The target is a response regulator transcription factor from Streptomyces.

Target sequence: MINVVIAHDQALLQAGLRNVLGDEVNIRVVGTCQRSDVAETVERHRPKVVVLGDHASRARTLSSIDVLHSIRTPPKVVLLASRLDDSLTADALMKGASGVLEQDSTPELLVSAIRVAATGGQVLANPASRTVVSLLNQGGIEPAIRERAGTLTPREIEVCALLAEGLSNTEIALRLHLSVATVKDHTRAIYMKLGTPNRVRAAILMYQLGMFAPANATLAS

Starting minibinder sequence: SNKEEEIVVEKLLRAIKNEIEEGDSSKELIKELIRILIRMARGVGDTPFLREIISELNSLLAALQ

Backbone model:
């Protein structure tokens, strides 16, 4: 059971978010509040995840994330931005947000972000993923697949990231100083763990799960 | 505004080409993947870059006949 607090100043949006999340198995909205009351509400309900609306002031938005992280048992934070930009996204993630989504994101993307955040994962809501993830998530993602993706070894993660970058087995082998046969062994293990039949489906699943590194990974890492 | 999404579409096109060359997927599965990527590219937008990708995907689809 994932207990969620919604912190947003618009009552109609709160009601809409409560309705969307109320239909989901194992998600419970335990409280709603205005953003100014989020710390008190979180201390009262001890939610796993907070869906936090942004403020016109970037500084207030980032300060709210800092306050939530100072609470004794800090919740995971999914920021719901009225206008998504790379600067706010980067700063929120640096402050420890588990996700940054645009306010008009699909219900499915929001649900996915909450589930990933609750498991300690991070959803990268860069502009490149909004339309792609929305189109791919029309069928949803089984929870068992998310758990199995968590079983990838560090080497399998490296290979999977390079598959998603569009590299061939030969290119991956050169990059990682492996034989092509070894790369094929890793891809077979990845396909088995992810439940995917090929590299294309594995890459799509990585985008759907938000486990793929952002286009600016050199900056973020 | 859609440059990052265009990059993802391009990377998936490269993955399809690598699957055709190196993978074990059936012709029918490859056709399904191509159709999915065309839909994604159209959903991203209508740019010269995306039109070139869609044209290449249609050529691949025709070649798989």
């Amino acid at each position: 059971m994932i207990n969620v607090v919604i912190a947003h100043d618009q009552a109609l949006l709160q009601a809409g978010l409560r309705n969307v999340l109320g239909d989901e198995v194992n998600i419970r909205v335990v409280g709603t509040c205005q953003r100014s009351d989020v710390a008190e509400t979180v201390e009262r309900h001890r939610p796993k995840v907070v869906v936090l609306g942004d403020h016109a002031s970037r500084a207030r938005t980032l300060s709210s994330i800092d306050v939530l992280h100072s609470i004794r048992t800090p919740p995971k934070v999914v920021l719901l931005a009225s206008r998504l930009d790379d600067s706010l996204t980067a700063d929120a993630l640096m402050k420890g947000a588990s996700g940054v989504l645009e306010q008009d994101s699909t219900p499915e993307l929001l649900v996915s972000a909450i589930r990933v955040a609750a498991t300690g994962g991070q959803v990268l809501a860069n502009p490149a993923s909004r339309t792609v993830v929305s189109l791919l998530n029309q069928g949803g993602i089984e929870p068992a697949i998310r758990e199995r993706a968590g079983t990838l070894t560090p080497r399998e993660i490296e290979v999977c990231a390079l598959l998603a970058e569009g590299l061939s087995n030969t290119e991956i082998a050169l990059r990682l100083h492996l034989s092509v046969a070894t790369v094929k062994d890793h891809t077979r293990a990845i396909y088995m763990k992810l439940g995917t039949p090929n590299r294309v489906r594995a890459a799509i699943l990585m985008y759907q799960l938000g486990m793929f590194a952002p286009a600016n990974a050199t900056l973020a890492s | 505004s859609n440059k990052e999404e265009e990059i993802v579409v391009e990377k998936l096109l490269r993955a399809i080409k690598n699957e055709i060359e190196e993978g074990d997927s059936s012709k029918e599965l490859i056709k399904e993947l191509i159709r999915i990527l065309i839909r994604m590219a159209r959903g991203v937008g209508d740019t010269p870059f995306l039109r070139e990708i869609i044209s290449e995907l249609n050529s691949l689809l025709a070649a798989l006949q």

All structures and binding effects described here come from computer prediction, with nothing measured at the bench.

Val8, on the binder's first helix, rests against the target's Tyr207. What does isoleucine in place of Val8 do? The variant is predicted to bind about as well as the starting design. The longer side chain also reaches the target's Ala128, to no evident benefit, so the starting design remains the template for further substitutions.

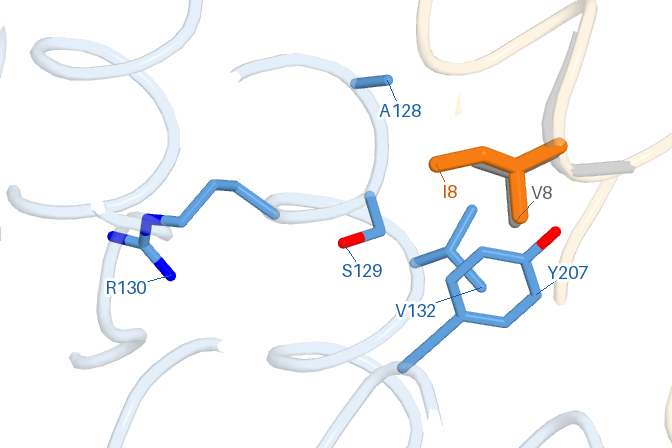
Isoleucine (orange) in place of Val8 (gray), with target residues in blue, including Ala128 and Tyr207. Here and below, any dashes link polar atoms that lie close in one sampled model; the discussion ignores those that don't recur across predictions.

One turn earlier, the binder's Glu5 lies against the target's Ala128. How does valine in place of Glu5 fare? Predicted binding hardly changes, and the template stays. Valine touches the target's Thr131 instead, which suggests that glutamate's charge contributes little here.

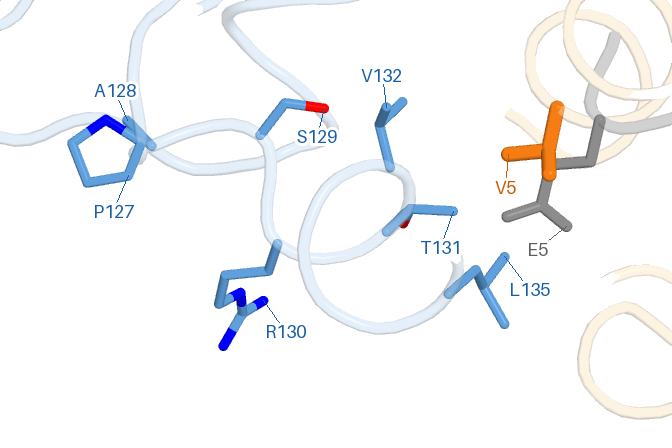
Valine in place of Glu5, with the target's Ala128 and Thr131.

Val44, on the binder's second helix, has no steady contact with the target. Does leucine in place of Val44 matter? The variant is predicted to bind much the same and is set aside. Leucine reaches the target's Val132 and Leu135, and the binder's Glu4 meets the target's Asn126, but these additions apparently count for little.

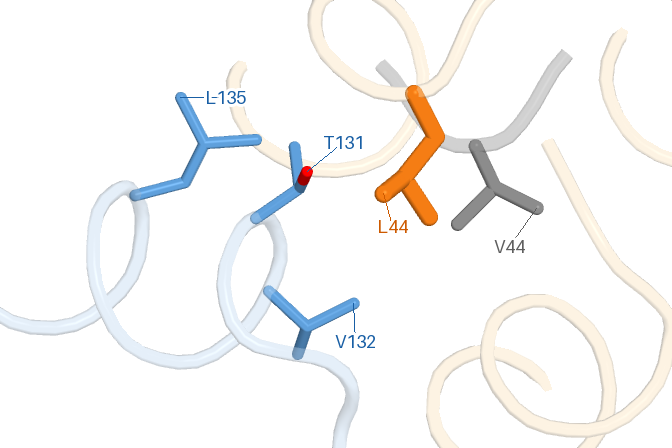
Leucine in place of Val44, near the target's Thr131, Val132 and Leu135.

The binder's Glu22 lies along the target's Ser168 and Asn169, hydrogen-bonds to the Asn169 backbone and forms a salt bridge with Arg199. What follows from lysine in place of Glu22? This variant is predicted to bind far worse, and no reliable bound arrangement emerges. Lysine cannot accept the hydrogen bond and would bring a positive charge to the arginine, probably turning attraction into repulsion.

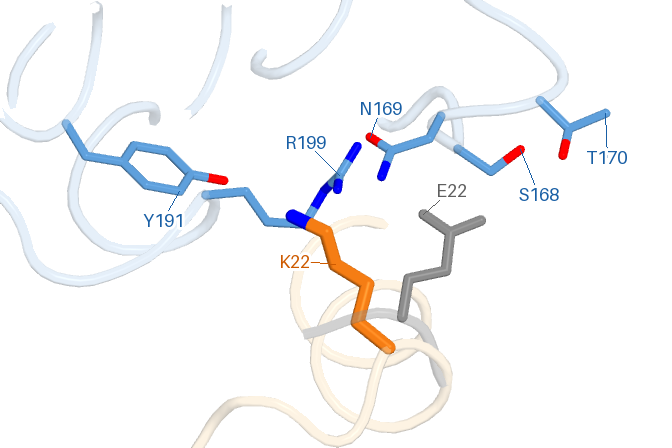
Lysine in place of Glu22, overlaid on the template's pose beside the target's Ser168, Asn169 and Arg199.

Ile36, on the binder's second helix, only grazes the target's Leu136 and Arg201. What about its isomer, leucine in place of Ile36? The variant is predicted to bind better and becomes the template. Leucine brushes the target's Arg201 and Ile204, too lightly to explain the gain. Its greater preference for helices may help.

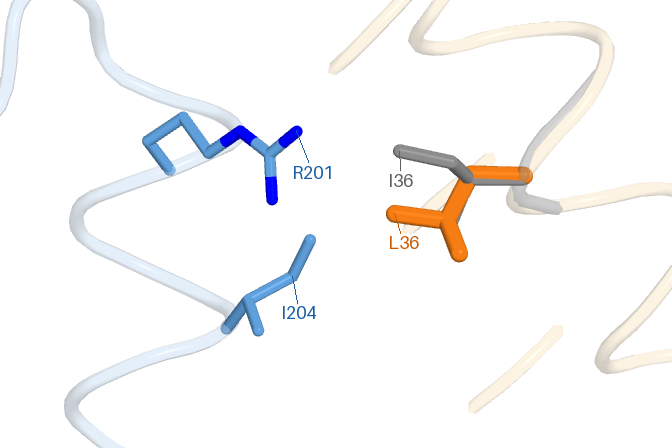
Leucine in place of Ile36, with the target's Arg201 and Ile204.

The binder's Lys11 forms a salt bridge with the target's Glu165, while Glu5 touches the target's Ala128 and Val44 has no steady partner. What comes of lysine in place of Glu5, phenylalanine in place of Lys11 and leucine in place of Val44? Together they are predicted to bind worse, and none is kept. Lys5 still touches Ala128, and Leu44 finds no lasting contact. Phe11 meets the target's Glu165, Pro214 and Leu219 but cannot pair charges, a plausible cost that this combination does not isolate.

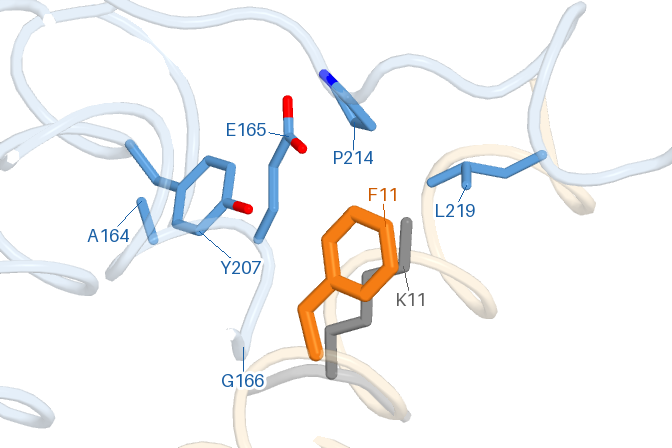
Phenylalanine in place of Lys11, with the target's Glu165, Pro214 and Leu219.

The binder's Asn2 has no steady contact, Glu5 meets the target's Ala128, and Val8 its Tyr207. How do serine in place of Asn2, aspartate in place of Glu5 and isoleucine in place of Val8 work together? The variant is predicted to bind better, and all three pass into the template. Ser2 stays free, Asp5 touches the target's Val132, and Ile8 spans its Arg130, Val132 and Tyr207. This end of the helix may now sit more snugly, though isoleucine alone made no difference earlier and no single substitution can take the credit.

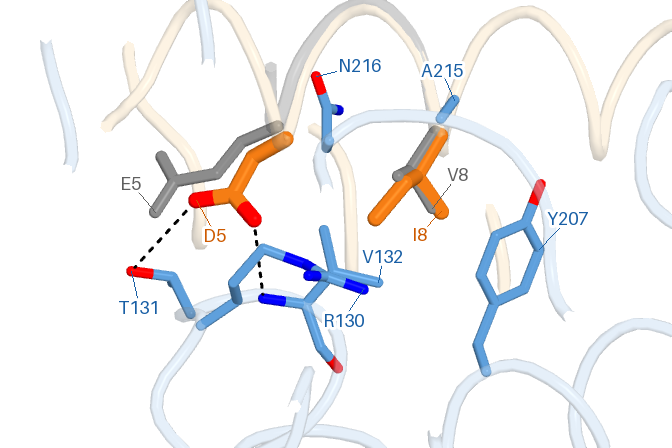
Aspartate in place of Glu5 and isoleucine in place of Val8, with the target's Arg130, Thr131, Val132 and Tyr207.

The binder's Glu4 sits near a like charge, the target's Asp86. Its Asn18 hydrogen-bonds to the backbone of the target's Gly166 and Leu167 and touches Ser168 and Arg199. What is the effect of histidine in place of Glu4 with serine in place of Asn18? The pair is predicted to bind worse and is dropped. His4 has no steady partner, and the shorter Ser18 keeps the other contacts but loses the Leu167 bond. That loss may outweigh any relief from repulsion.

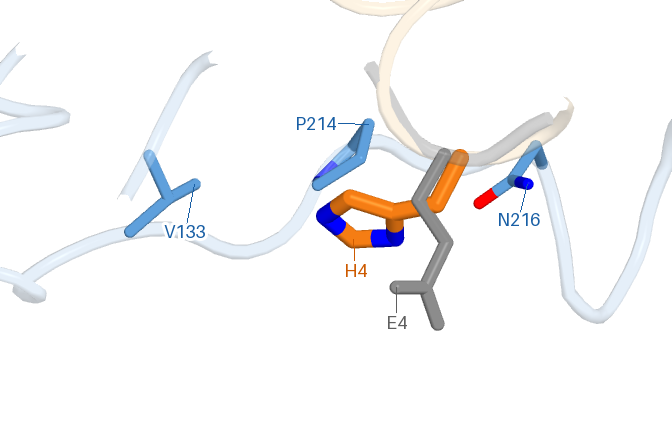
Histidine in place of Glu4, with the target's Val133, Pro214 and Asn216.

Given those backbone bonds to the target's Gly166 and Leu167, how does aspartate in place of Asn18 behave? It is predicted to bind far worse, with no dependable placement on the target. Aspartate has nearly the same shape but lacks the amide's hydrogen-bond donor. Its negative charge would probably face backbone carbonyl oxygens, a mismatch that the target's nearby Arg199 does not seem to offset.

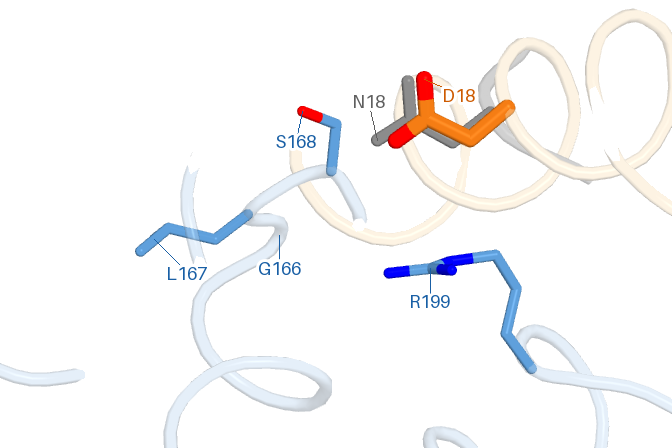
Aspartate in place of Asn18, with the target's Gly166, Leu167, Ser168 and Arg199.

The binder's Lys3 just brushes the target's Asn216, and Ile16 leans on the target's Val200. What happens with glutamate in place of Lys3 and leucine in place of Ile16? The prediction shows no real change in binding, so the template stands. Glu3 makes no lasting contact and Leu16 still meets Val200, which seems content with either hydrophobic shape.

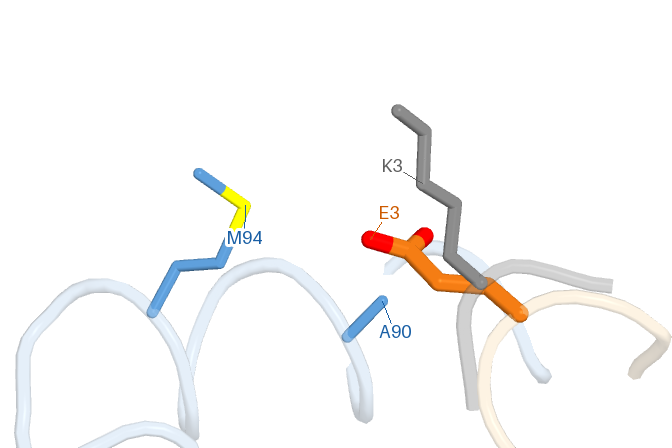
Glutamate in place of Lys3, with the target's Ala90 and Met94.

Glu19, on the binder's first helix, lies against the target's Asn198 and Arg199. What does tyrosine in place of Glu19 bring? The variant is predicted to bind far worse and yields no trustworthy complex. The ring may be too bulky for this spot, and removing a negative charge beside the arginine could add to the cost.

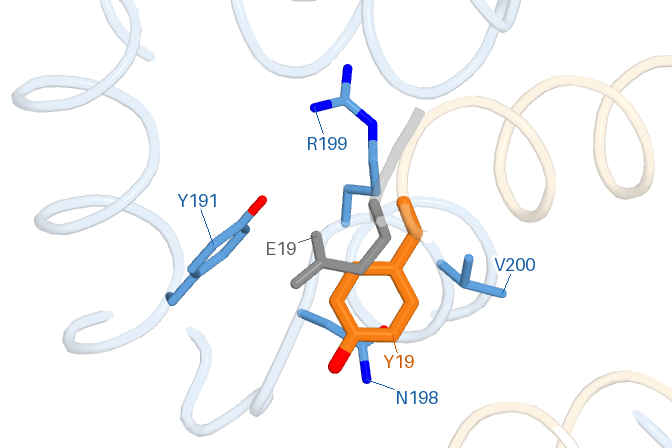
Tyrosine in place of Glu19, with the target's Asn198, Arg199 and Val200.

Asp24, in the binder's loop, has no steady contact, whereas Met40 on the second helix covers the target's Val132, Leu135 and Leu136. How does the design respond to glutamate in place of Asp24 and isoleucine in place of Met40? It is predicted to bind better, and this variant becomes the template. Glu24 remains free, and Ile40 touches the same residues as methionine did. The stiffer, branched side chain may suit that hydrophobic patch, but the contacts do not explain the gain or separate the two substitutions.

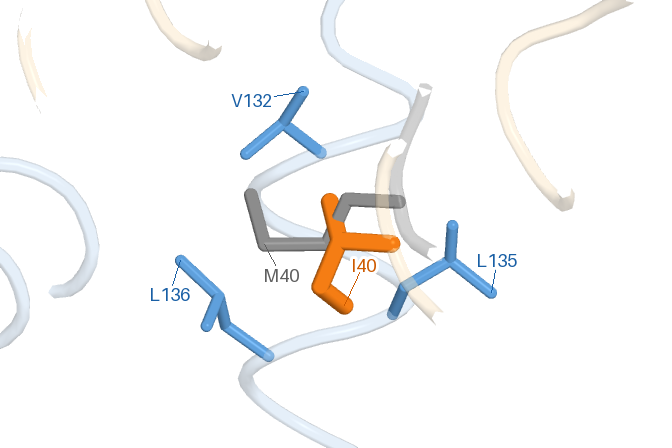
Isoleucine in place of Met40, with the target's Val132, Leu135 and Leu136.

In this template, Asp5 hydrogen-bonds to the backbone of the target's Thr131 and Val132. Ile8 touches the target's Arg130, Val132 and Tyr207, and Ile40 its Val132, Leu135 and Leu136. What results from glutamate in place of Asp5, valine in place of Ile8 and methionine in place of Ile40? The variant is predicted to bind far worse and is discarded. Glu5 stays in touch without the backbone bonds, Val8 keeps only Tyr207, and Met40 loses Leu135. The grip around Val132 seems to loosen from several sides at once.

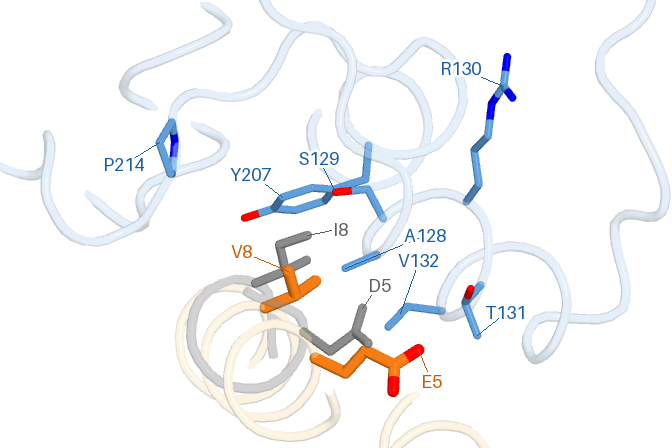
Glutamate in place of Asp5 and valine in place of Ile8, with the target's Arg130, Thr131, Val132 and Tyr207.

On the binder's second helix, Leu29 rests on the target's Pro197, and Gly43 skims its Thr131 and Leu135. Where do phenylalanine in place of Leu29 and asparagine in place of Gly43 lead? This pair is predicted to bind far worse, leaving the template as it is. Phe29 still meets Pro197 and Asn43 touches Leu135, but the binder's Glu22 loses a hydrogen bond to the target's Asn169. Added bulk at either position may nudge the binder out of place.

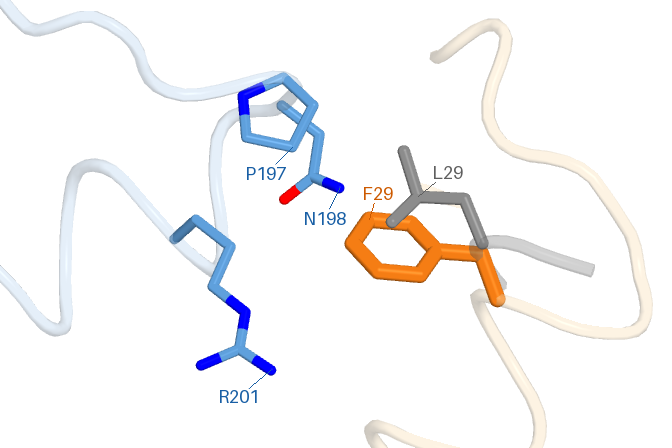
Phenylalanine in place of Leu29, with the target's Pro197, Asn198 and Arg201.

The binder's Ile8 touches the target's Arg130, Val132 and Tyr207, and Ile16 its Val200. What of valine in place of both Ile8 and Ile16? The variant is predicted to bind about equally well and is not adopted. Val8 gives up Arg130, while Val16 keeps Val200. Elsewhere, the binder's Glu4 gains the target's Ala128, Asp5 and Glu22 lose hydrogen bonds to Thr131 and Asn169 respectively, and Ile40 loses Val132. These losses seem tolerable, so neither Val8 nor the missing Asn169 bond is likely to explain the earlier large declines alone.

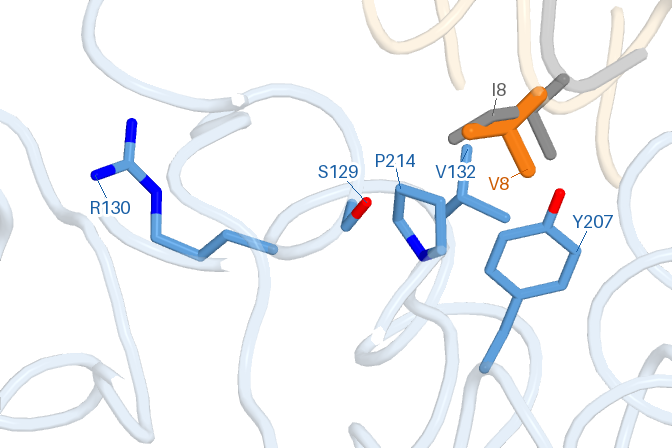
Valine in place of Ile8, with the target's Arg130, Val132 and Tyr207.

The binder's Ile7 has no steady partner, Glu22 bonds with the target's Asn169 and Arg199, and Leu36 grazes the target's Leu136, Arg201 and Ile204. How do phenylalanine in place of Ile7, asparagine in place of Glu22 and methionine in place of Leu36 turn out? The combination is predicted to bind worse and is not kept. Phe7 stays free and Met36 settles against Ile204. Asn22 holds no steady contact, and the binder's Asn18 loses its bond to the target's Leu167. Losing the glutamate is the likeliest cause, in line with the lysine result, though it is not isolated here.

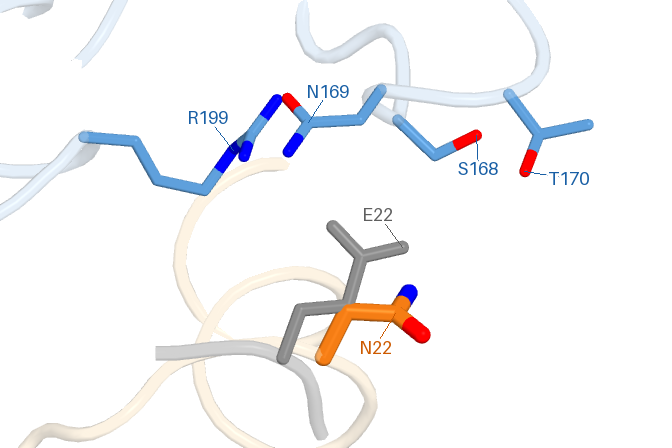
Asparagine in place of Glu22, with the target's Ser168, Asn169 and Arg199.

The best design overall is the template carrying Ser2, Asp5, Ile8, Glu24, Leu36 and Ile40. It is predicted to bind far better than the starting design, with a confidently modelled interface.

Final sequence: SSKEDEIIVEKLLRAIKNEIEEGESSKELIKELIRLLIRIARGVGDTPFLREIISELNSLLAALQ

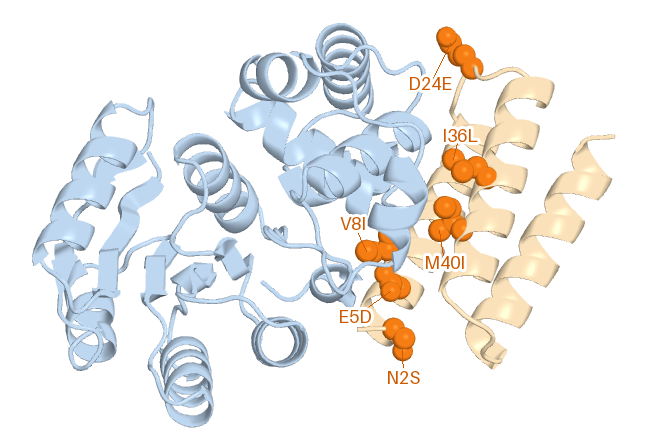
The final complex, with the target in pale blue, the binder in pale orange and side chains that differ from the start as orange spheres.

The predictions favor a binder whose first helix offers precise polar partners: Asn18 for the target's Gly166 and Leu167 backbone, Glu19 beside Asn198 and Arg199, and Glu22 for Asn169 and Arg199. They also lean toward a short acidic side chain at position 5 for the Thr131 and Val132 backbone, and lysine at 11 near Glu165, although those positions support that reading only in combinations.

Hydrophobic contacts are modelled best with modest aliphatic side chains: isoleucine or valine at 8 against the target's Tyr207, isoleucine, leucine or valine at 16 against Val200, leucine at 36, and isoleucine at 40 over Val132, Leu135 and Leu136. The unvaried Leu12, Ala15 and Leu33 cover the target's surface around Val200 and Ile204. The predictions argue against lysine at 22, aspartate at 18 and tyrosine at 19, and less directly against added bulk at 29 or 43.